Client: The target is FAD synthase (ribL) from Halorubrum lacusprofundi: MTRVVAQGTFDLLHPGHVHYLEDAATYGDELHAIVARRTNVTHKPAPILCAEQRRDMVAALTAVDEAHLGHPEDVFVPIQRLDPDVIVLGFDQHHDEADIAAALAERGIDCRVERASGRDPRYEDELLSSGDIVDRILKQRGSDCDGAREGQR

The starting antibody Fv is: VH: EVQLVQSGAEVKKPGESLKISCKGSGYSFTLYFIGWVRQMPGKGLEWMGFIFPADSYTSYSPSFQGQVTISADKSISTAYLQWSSLKASDTAMYYCAKPWHFSDRNPFDYWGQGTLVTVSS VL: DIVMTQSPDSLAVSLGERATINCKSSKSILSSDQNKNYLAWYQQKPGQPPKLLIYWASTLESGVPDRFSGSGSGTDFTLTISSLQAEDVAVYYCQQYYYLPHTFGQGTKVEIK

The two are predicted to dock like this:
């Protein structure tokens, strides 16, 4: 049985997330999704939903066999205990496959690193990012002078 | 020298609570699963579940899900097996054990000495 | 859950003779990607915790005498003691550790005839 790991924030779920996880699932028999903790999202806005809710939503997706919370301090903790055969990076994640493979090897994890395909929009006005969803909500329902909100857990 | 040292034998009555312990030493406690195995008198080994102390990830055999709680205290390198209300059928030897590797797909190469739990009226 | 079934339940063997224990899993525990069978054998003597003998179906744990050997693949596995010694009187268990929950066989008691 081939164990596959996918990792992401998975805040407000959108078709890009679903495509990523479905594509990741094709690499093996058992897909584990790791949901990043807020403390590990340092260079973009904090997620809207708490980690437990994001984990539960991801676990409900048909492609996902189990969803896991990331570790608040060491992102490699759940990856080590899962010891996956394949890690699938998101289409537009900035990490280099070779760099990820090297970091895993330093930690004793012998794992193939792959990258999921991208998803093209299928519908006019389709939103394929959590940021776009948040922007749409603020434009239609929010106040423009209360721009960025503090992170929610 | 890896060691798993379990708490002493217990004699209890039905309905009482109990928490038994397994202290690990000689290795990086948080980086290895600790499993619990039941052996009823005259019977075979039963895998109950395990915990990964670094993130408290826990998995239970369906037969034990909701019947016991597995936990760990990283600060004292100790894992626990806990009942909120013991039954006579909980009378057994309980072992803790760990694999030699950090992943979940490994056998148990180190075992505690066992804790005998006797539950009788 | 994966069911592990051992045969026989008990076995009486003369000193120096070969003892053979079979273990069958209800589902294949062979990883095709890594070409490993996730099967272990344990020995348990009276009043002692189990002791790991064999892992990956055929690899001997350090310090285990070479009269012990494991074989098999997929669903059918065998533990062999080539020349039984008095200290080998014990109960032997197989375990699969590929699928959660990790499951043990029911055990095989080995005695001197």
């Amino acid at each position: 049985m081939t164990r596959v790991v996918a990792q992401g924030t998975f805040d407000l779920l959108h078709p890009g997330h679903v495509h990523y996880l479905e594509d990741a699932a094709t690499y093996g028999d058992e897909l584990h999704a790791i949901v990043a903790r807020r403390t590990n999202v340092t260079h973009k806005p904090a997620p809207i939903l708490c980690a437990e809710q994001r984990r539960d939503m991801v676990a409900a997706l048909t492609a996902v066999d189990e969803a896991h919370l990331g570790h608040p301090e060491d992102v490699f903790v759940p990856i080590q205990r899962l010891d996956p055969d394949v890690i699938v990076l998101g289409f537009d994640q900035h990490h280099d496959e070779a760099d990820i493979a090297a970091a895993l090897a330093e930690r004793g994890i012998d794992c193939r690193v792959e990258r999921a395909s991208g998803r093209d929009p299928r519908y006019e006005d389709e939103l394929l990012s959590s940021g776009d969803i948040v922007d749409r909500i603020l434009k239609q329902r929010g106040s423009d002078c209360d721009g960025a909100r503090e992170g929610q857990r | 020298e890896v060691q798993l040292v379990q708490s002493g034998a217990e004699v209890k009555k039905p309905g009482e609570s109990l928490k038994i312990s397994c202290k690990g030493s000689g290795y990086s406690f948080t980086l290895y699963f600790i499993g619990w195995v039941r052996q009823m008198p005259g019977k075979g080994l039963e895998w109950m579940g395990f915990i990964f102390p670094a993130d408290s990830y826990t998995s239970y055999s369906p037969s034990f899900q909701g019947q016991v709680t597995i936990s760990a205290d990283k600060s004292i390198s100790t894992a626990y097996l806990q009942w909120s209300s013991l039954k006579a059928s909980d009378t057994a030897m309980y072992y803790c054990a760990k694999p030699w590797h950090f992943s979940d797909r490994n056998p148990f190469d180190y075992w505690g000495q066992g804790t005998l739990v006797t539950v009788s009226s | 859950d994966i069911v592990m079934t051992q045969s026989p339940d008990s076995l009486a063997v003369s000193l120096g003779e070969r003892a053979t224990i079979n273990c069958k899993s209800s589902k294949s525990i062979l990883s095709s990607d890594q070409n490993k069978n996730y099967l272990a054998w344990y020995q348990q003597k009276p009043g002692q915790p189990p002791k790991l003998l064999i892992y990956w179906a055929s690899t001997l744990e350090s310090g285990v005498p070479d009269r012990f050997s494991g074989s098999g693949s997929g669903t059918d596995f065998t533990l062999t003691i080539s020349s039984l010694q008095a200290e080998d009187v014990a109960v032997y268990y197989c375990q699969q550790y590929y699928y959660l929950p990790h499951t043990f066989g029911q055990g095989t008691k080995v005695e001197i005839k």

Consultant: All structures and binding outcomes here are computed predictions, not laboratory measurements.

Client: Numbering sequentially along the heavy chain (HC) and light chain (LC), the first mutant has HC Y to W at position 57 and R to W at position 105. Y57 hydrogen-bonds to target E66 and touches target H68 and R81; R105 lies against the like-charged target R3. Is binding stronger or weaker?

Consultant: Weaker, by prediction, so the start remains the running best. Neither tryptophan can be placed reliably. Losing the tyrosine's hydrogen bond may matter, but the two effects cannot be separated.

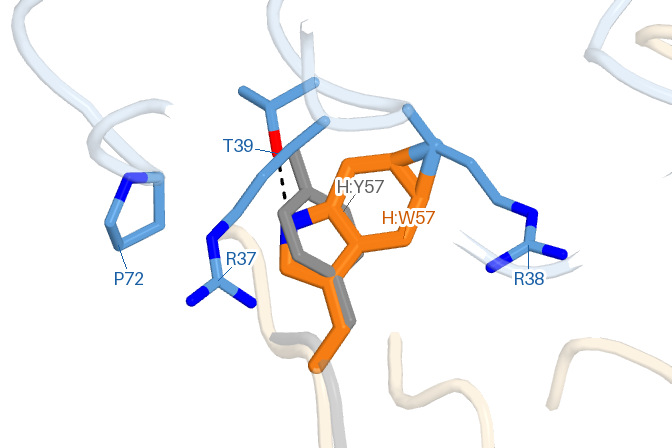
HC Y to W at position 57, with the old binder overlaid on the new pose, shows the old side chain in gray, the new in orange, and target R37, R38, T39 and P72 in blue. These views use one predicted model apiece and draw its polar contacts as dashes; the description keeps to bonds found in a majority of the models.

Client: Consider HC F to W at position 33 and D to Q at position 104. F33 rests on target R81; D104 forms a salt bridge with target R3 and a backbone hydrogen bond with target R81. How does this compare with the running best?

Consultant: It probably underperforms and is dropped. Its pose is uncertain. Removing the charge facing target R3 is a plausible cost, though not isolated here.

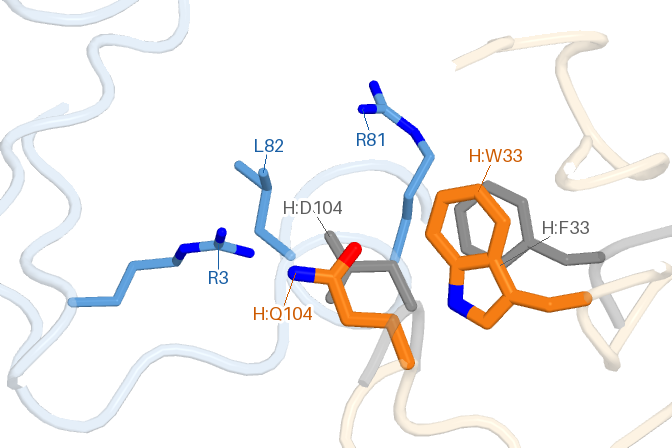
HC F to W at position 33 and D to Q at position 104 appear with target R3, R81 and L82.

Client: Now pair HC F to W at position 33 with N to Y at position 106. F33 touches target R81, while N106 has no consistent contact. Affinity-enhancing, affinity-reducing or neutral?

Consultant: Affinity-enhancing in the model, making this the running best. W33 still lies on target R81, and Y106 finds no steady partner. HC S103 gains a hydrogen bond to target D83, while HC D104 and LC Q34 each lose one. The larger rings may reposition the loops, but neither earns the credit alone.

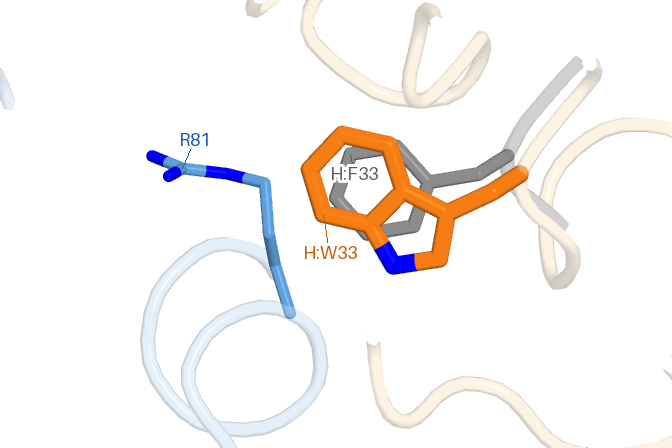
HC F to W at position 33 is shown beside target R81.

Client: Does HC Y to F at position 106 hurt or help? That tyrosine has no lasting target contact.

Consultant: It is predicted to hurt greatly, so Y106 stays. No dependable pose emerges. Only a hydroxyl is removed, suggesting that it supports the loop or interface, although the running best's contacts do not explain how.

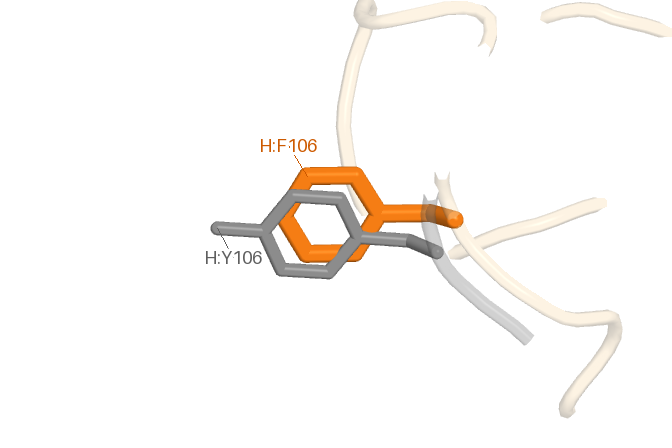
HC Y to F at position 106 has no target residue near enough to draw.

Client: Take HC D to E at position 104 with Y to N at position 106. D104 pairs with target R3; Y106 lacks a regular contact. Is this mutant a weaker or stronger partner?

Consultant: Much weaker, it appears from the prediction, and it is discarded. The pose is unresolved. Glutamate keeps the charge but reaches farther, which might spoil the fit; losing Y106 could also account for the drop.

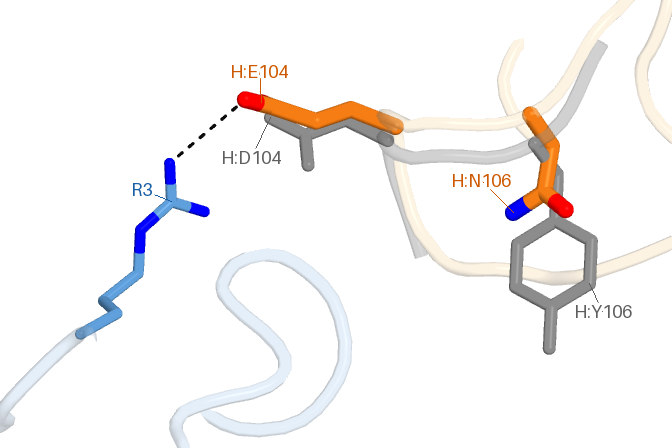
HC D to E at position 104 and Y to N at position 106 appear with target R3.

Client: Next come HC Y to N at position 106 and LC Y to W at position 38. Neither tyrosine steadily touches the target. True or false: binding changes very little.

Consultant: False; predicted binding deteriorates sharply, and the running best stands. There is no trustworthy pose to interpret. The result fits a need for HC Y106, though the bulkier LC residue may contribute.

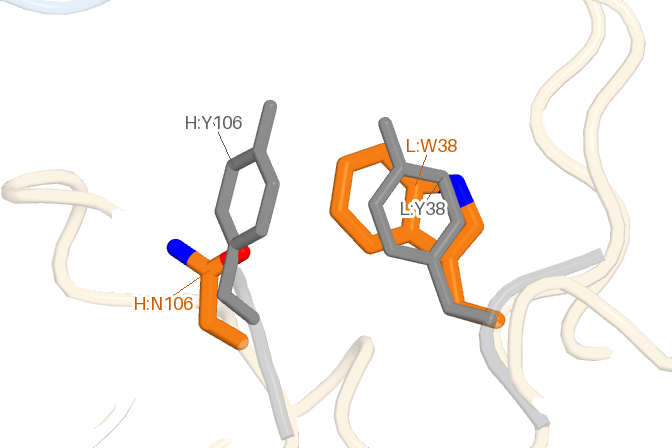
HC Y to N at position 106 and LC Y to W at position 38 appear with the old binder overlaid on the new pose and no target residue within drawing range.

Client: What about HC D to N at position 104 with Y to N at position 106? Of the old residues, only D104 holds a steady contact, with target R3. Pick the word: stronger or weaker?

Consultant: Far weaker, as computed, so neither mutation is kept. Again the pose is uncertain. Asparagine resembles aspartate in size but cannot form a salt bridge. Still, every mutant replacing Y106 falls steeply, so position 104 cannot be singled out.

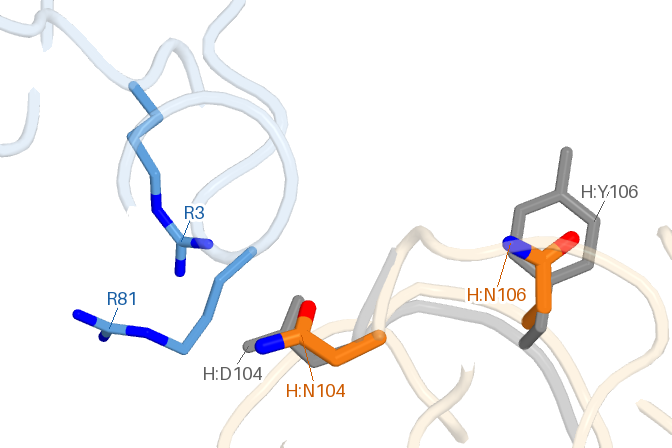
HC D to N at position 104 and Y to N at position 106 appear with target R3 and R81.

Client: Evaluate HC S to R at position 59 plus H to R at position 101. S59 has no stable target contact, and H101 only grazes target D83.

Consultant: This probably outperforms the running best, and replaces it. R59 forms a salt bridge with target E66. R101 forms another with target D83 and hydrogen-bonds to the backbone of target G108. Long, positive side chains seem to reach acids that the shorter residues hardly engage, though their separate contributions are unknown.

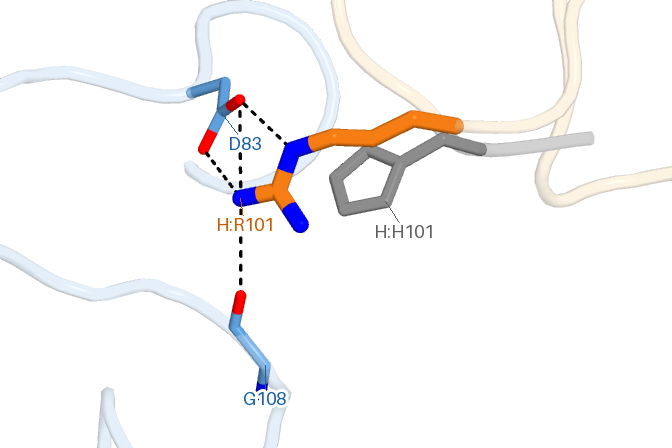
HC H to R at position 101 is shown with target D83 and G108.

Client: Classify HC S to N at position 103, where serine sits against target D83: affinity-enhancing, affinity-reducing or neutral?

Consultant: Neutral in the prediction, so it is not adopted. N103 adds a hydrogen bond to target D83, and HC R105 gains a salt bridge with target E30. However, HC F102 loses its packing against target Q80, D83 and I109. The gains and losses may cancel.

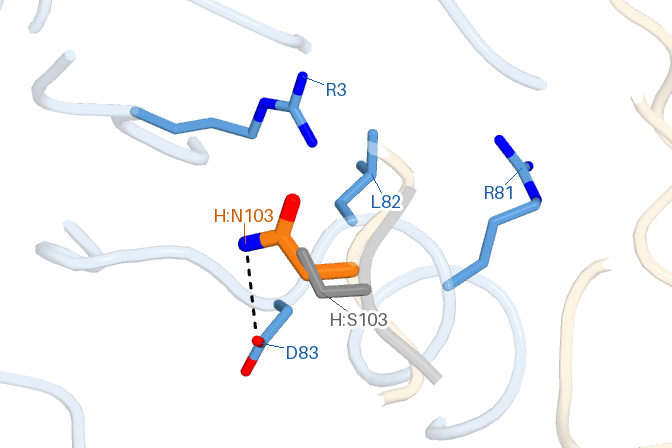
HC S to N at position 103 appears among target R3, R81, L82 and D83.

Client: For the same serine touching target D83, does HC S to A at position 103 hurt or help?

Consultant: It hurts modelled binding and is set aside. Alanine still touches target D83. Elsewhere, HC R105 loses a hydrogen bond to the backbone of target M1, and HC R59 approaches the like-charged target R3. These indirect costs may outweigh some added packing.

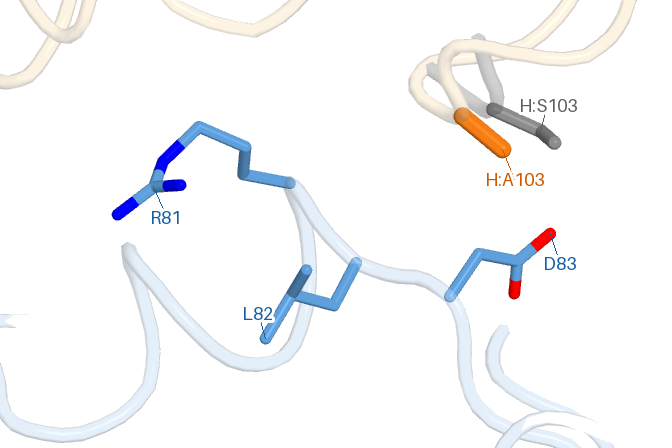
HC S to A at position 103 is shown with target R81, L82 and D83.

Client: LC Y to L at position 98 replaces a tyrosine that lies against target M1 and hydrogen-bonds to its backbone. A weaker or stronger partner?

Consultant: Apparently neither, by prediction, and Y98 stays. Leucine loses the hydrogen bond but keeps the packing, suggesting that nonpolar contact is enough here.

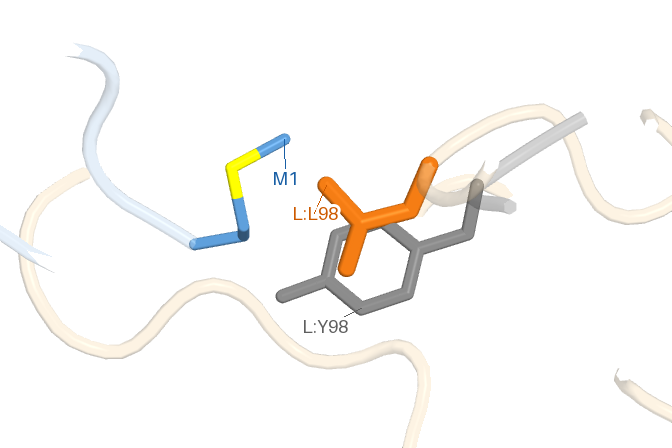
LC Y to L at position 98 appears beside target M1.

Client: HC S to G at position 103 removes the side chain resting on target D83. True or false: binding changes very little against the running best.

Consultant: False; predicted binding improves, and this becomes the running best. Glycine only brushes target Q80 through D83, but HC W33 gains a hydrogen bond to the backbone of target R81, and HC F52 gains packing against target V77 and Q80. Glycine's flexibility and small size may let neighbours settle in a way that serine, alanine and asparagine do not.

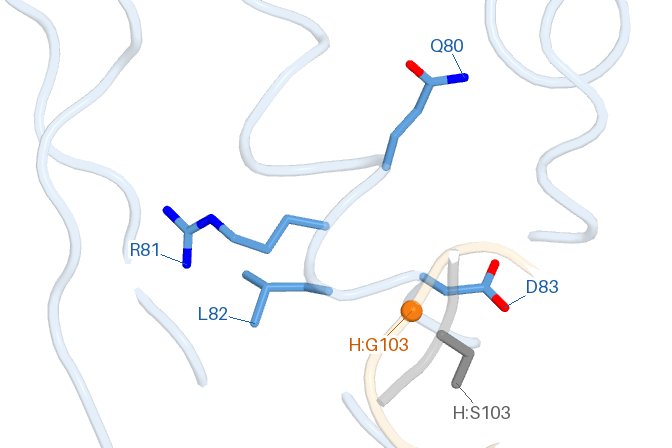
HC S to G at position 103 is shown with target Q80, R81, L82 and D83.

Client: Take HC D to Q at position 104 and R to D at position 105. D104 pairs with target R3. R105 also touches R3, forms a salt bridge with target D85, and hydrogen-bonds to the backbones of target M1 and D83. Stronger or weaker?

Consultant: Weaker in the model, so both are rejected. D105 takes over the salt bridge to target R3, with Q104 alongside. Relieving the repulsion between arginines seemingly fails to repay the loss of R105's bonds and some HC F52 packing, though either mutation could be responsible.

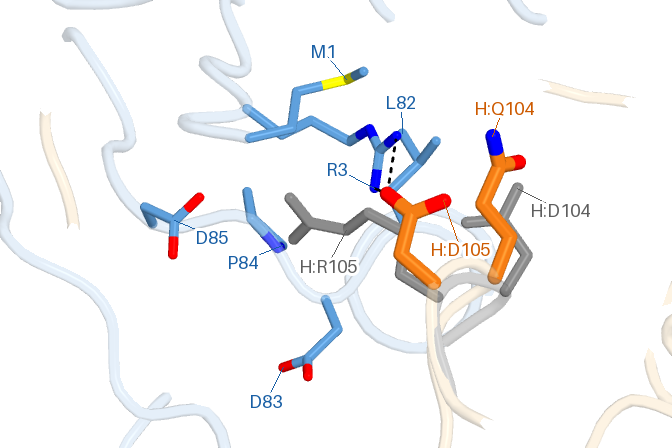
HC D to Q at position 104 and R to D at position 105 appear with target M1, R3, D83 and D85.

Client: Evaluate HC A to I at position 54, where alanine touches target V77.

Consultant: It probably underperforms the running best, so alanine stays. Isoleucine still meets target V77, but HC F52 loses contact with target V77 and Q80. The branched side chain may hold that neighbouring ring away.

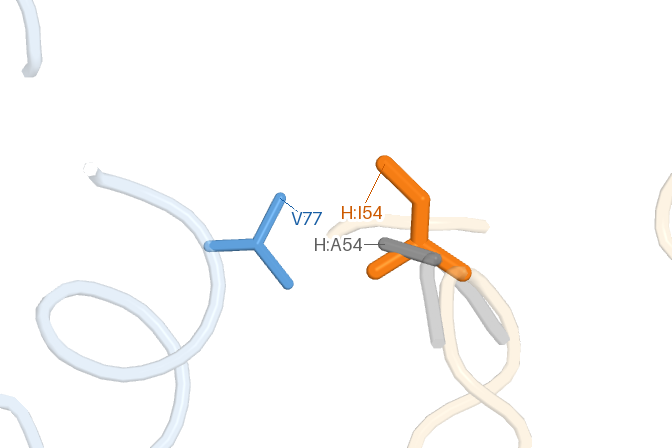
HC A to I at position 54 is shown beside target V77.

Client: Which design is best overall?

Consultant: The one with HC F to W at position 33, S to R at position 59, H to R at position 101, S to G at position 103 and N to Y at position 106. Its predicted binding is far better than the start's, with a confidently modelled interface.

Its sequence is: VH: EVQLVQSGAEVKKPGESLKISCKGSGYSFTLYWIGWVRQMPGKGLEWMGFIFPADSYTRYSPSFQGQVTISADKSISTAYLQWSSLKASDTAMYYCAKPWRFGDRYPFDYWGQGTLVTVSS VL: DIVMTQSPDSLAVSLGERATINCKSSKSILSSDQNKNYLAWYQQKPGQPPKLLIYWASTLESGVPDRFSGSGSGTDFTLTISSLQAEDVAVYYCQQYYYLPHTFGQGTKVEIK

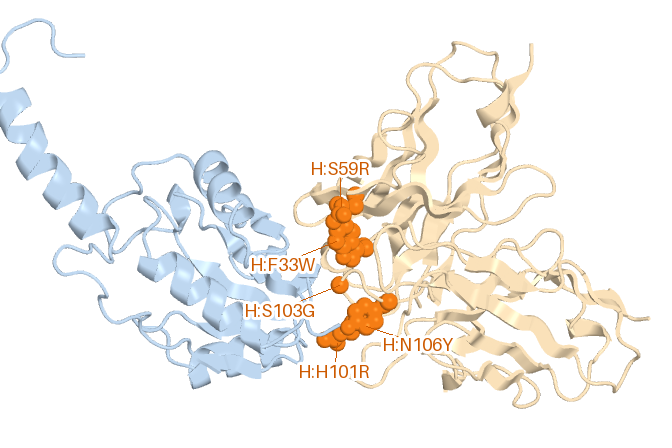
The whole final complex shows the target in pale blue, the binder in pale orange, and side chains differing from the start as orange spheres.

Client: What does this target want from a binder?

Consultant: The predictions favor aromatic HC W33, F52 and Y57 around target R81, with HC D55 balancing its charge, and HC F102 against target Q80 and I109. They favor arginines at HC 59, 101 and 105 facing target E66, D83 and D85 respectively, and aspartate at HC 104 facing target R3. HC 103 does best as glycine and HC 106 as tyrosine, which hydrogen-bonds to target D83 in the final model. LC 98 can cover target M1 with tyrosine or leucine.

They argue against replacing HC Y106, even with phenylalanine, and against isoleucine at HC 54 or alanine at HC 103. Changing HC Y57, D104 or R105 also looks unfavorable, though that evidence comes only from paired mutations.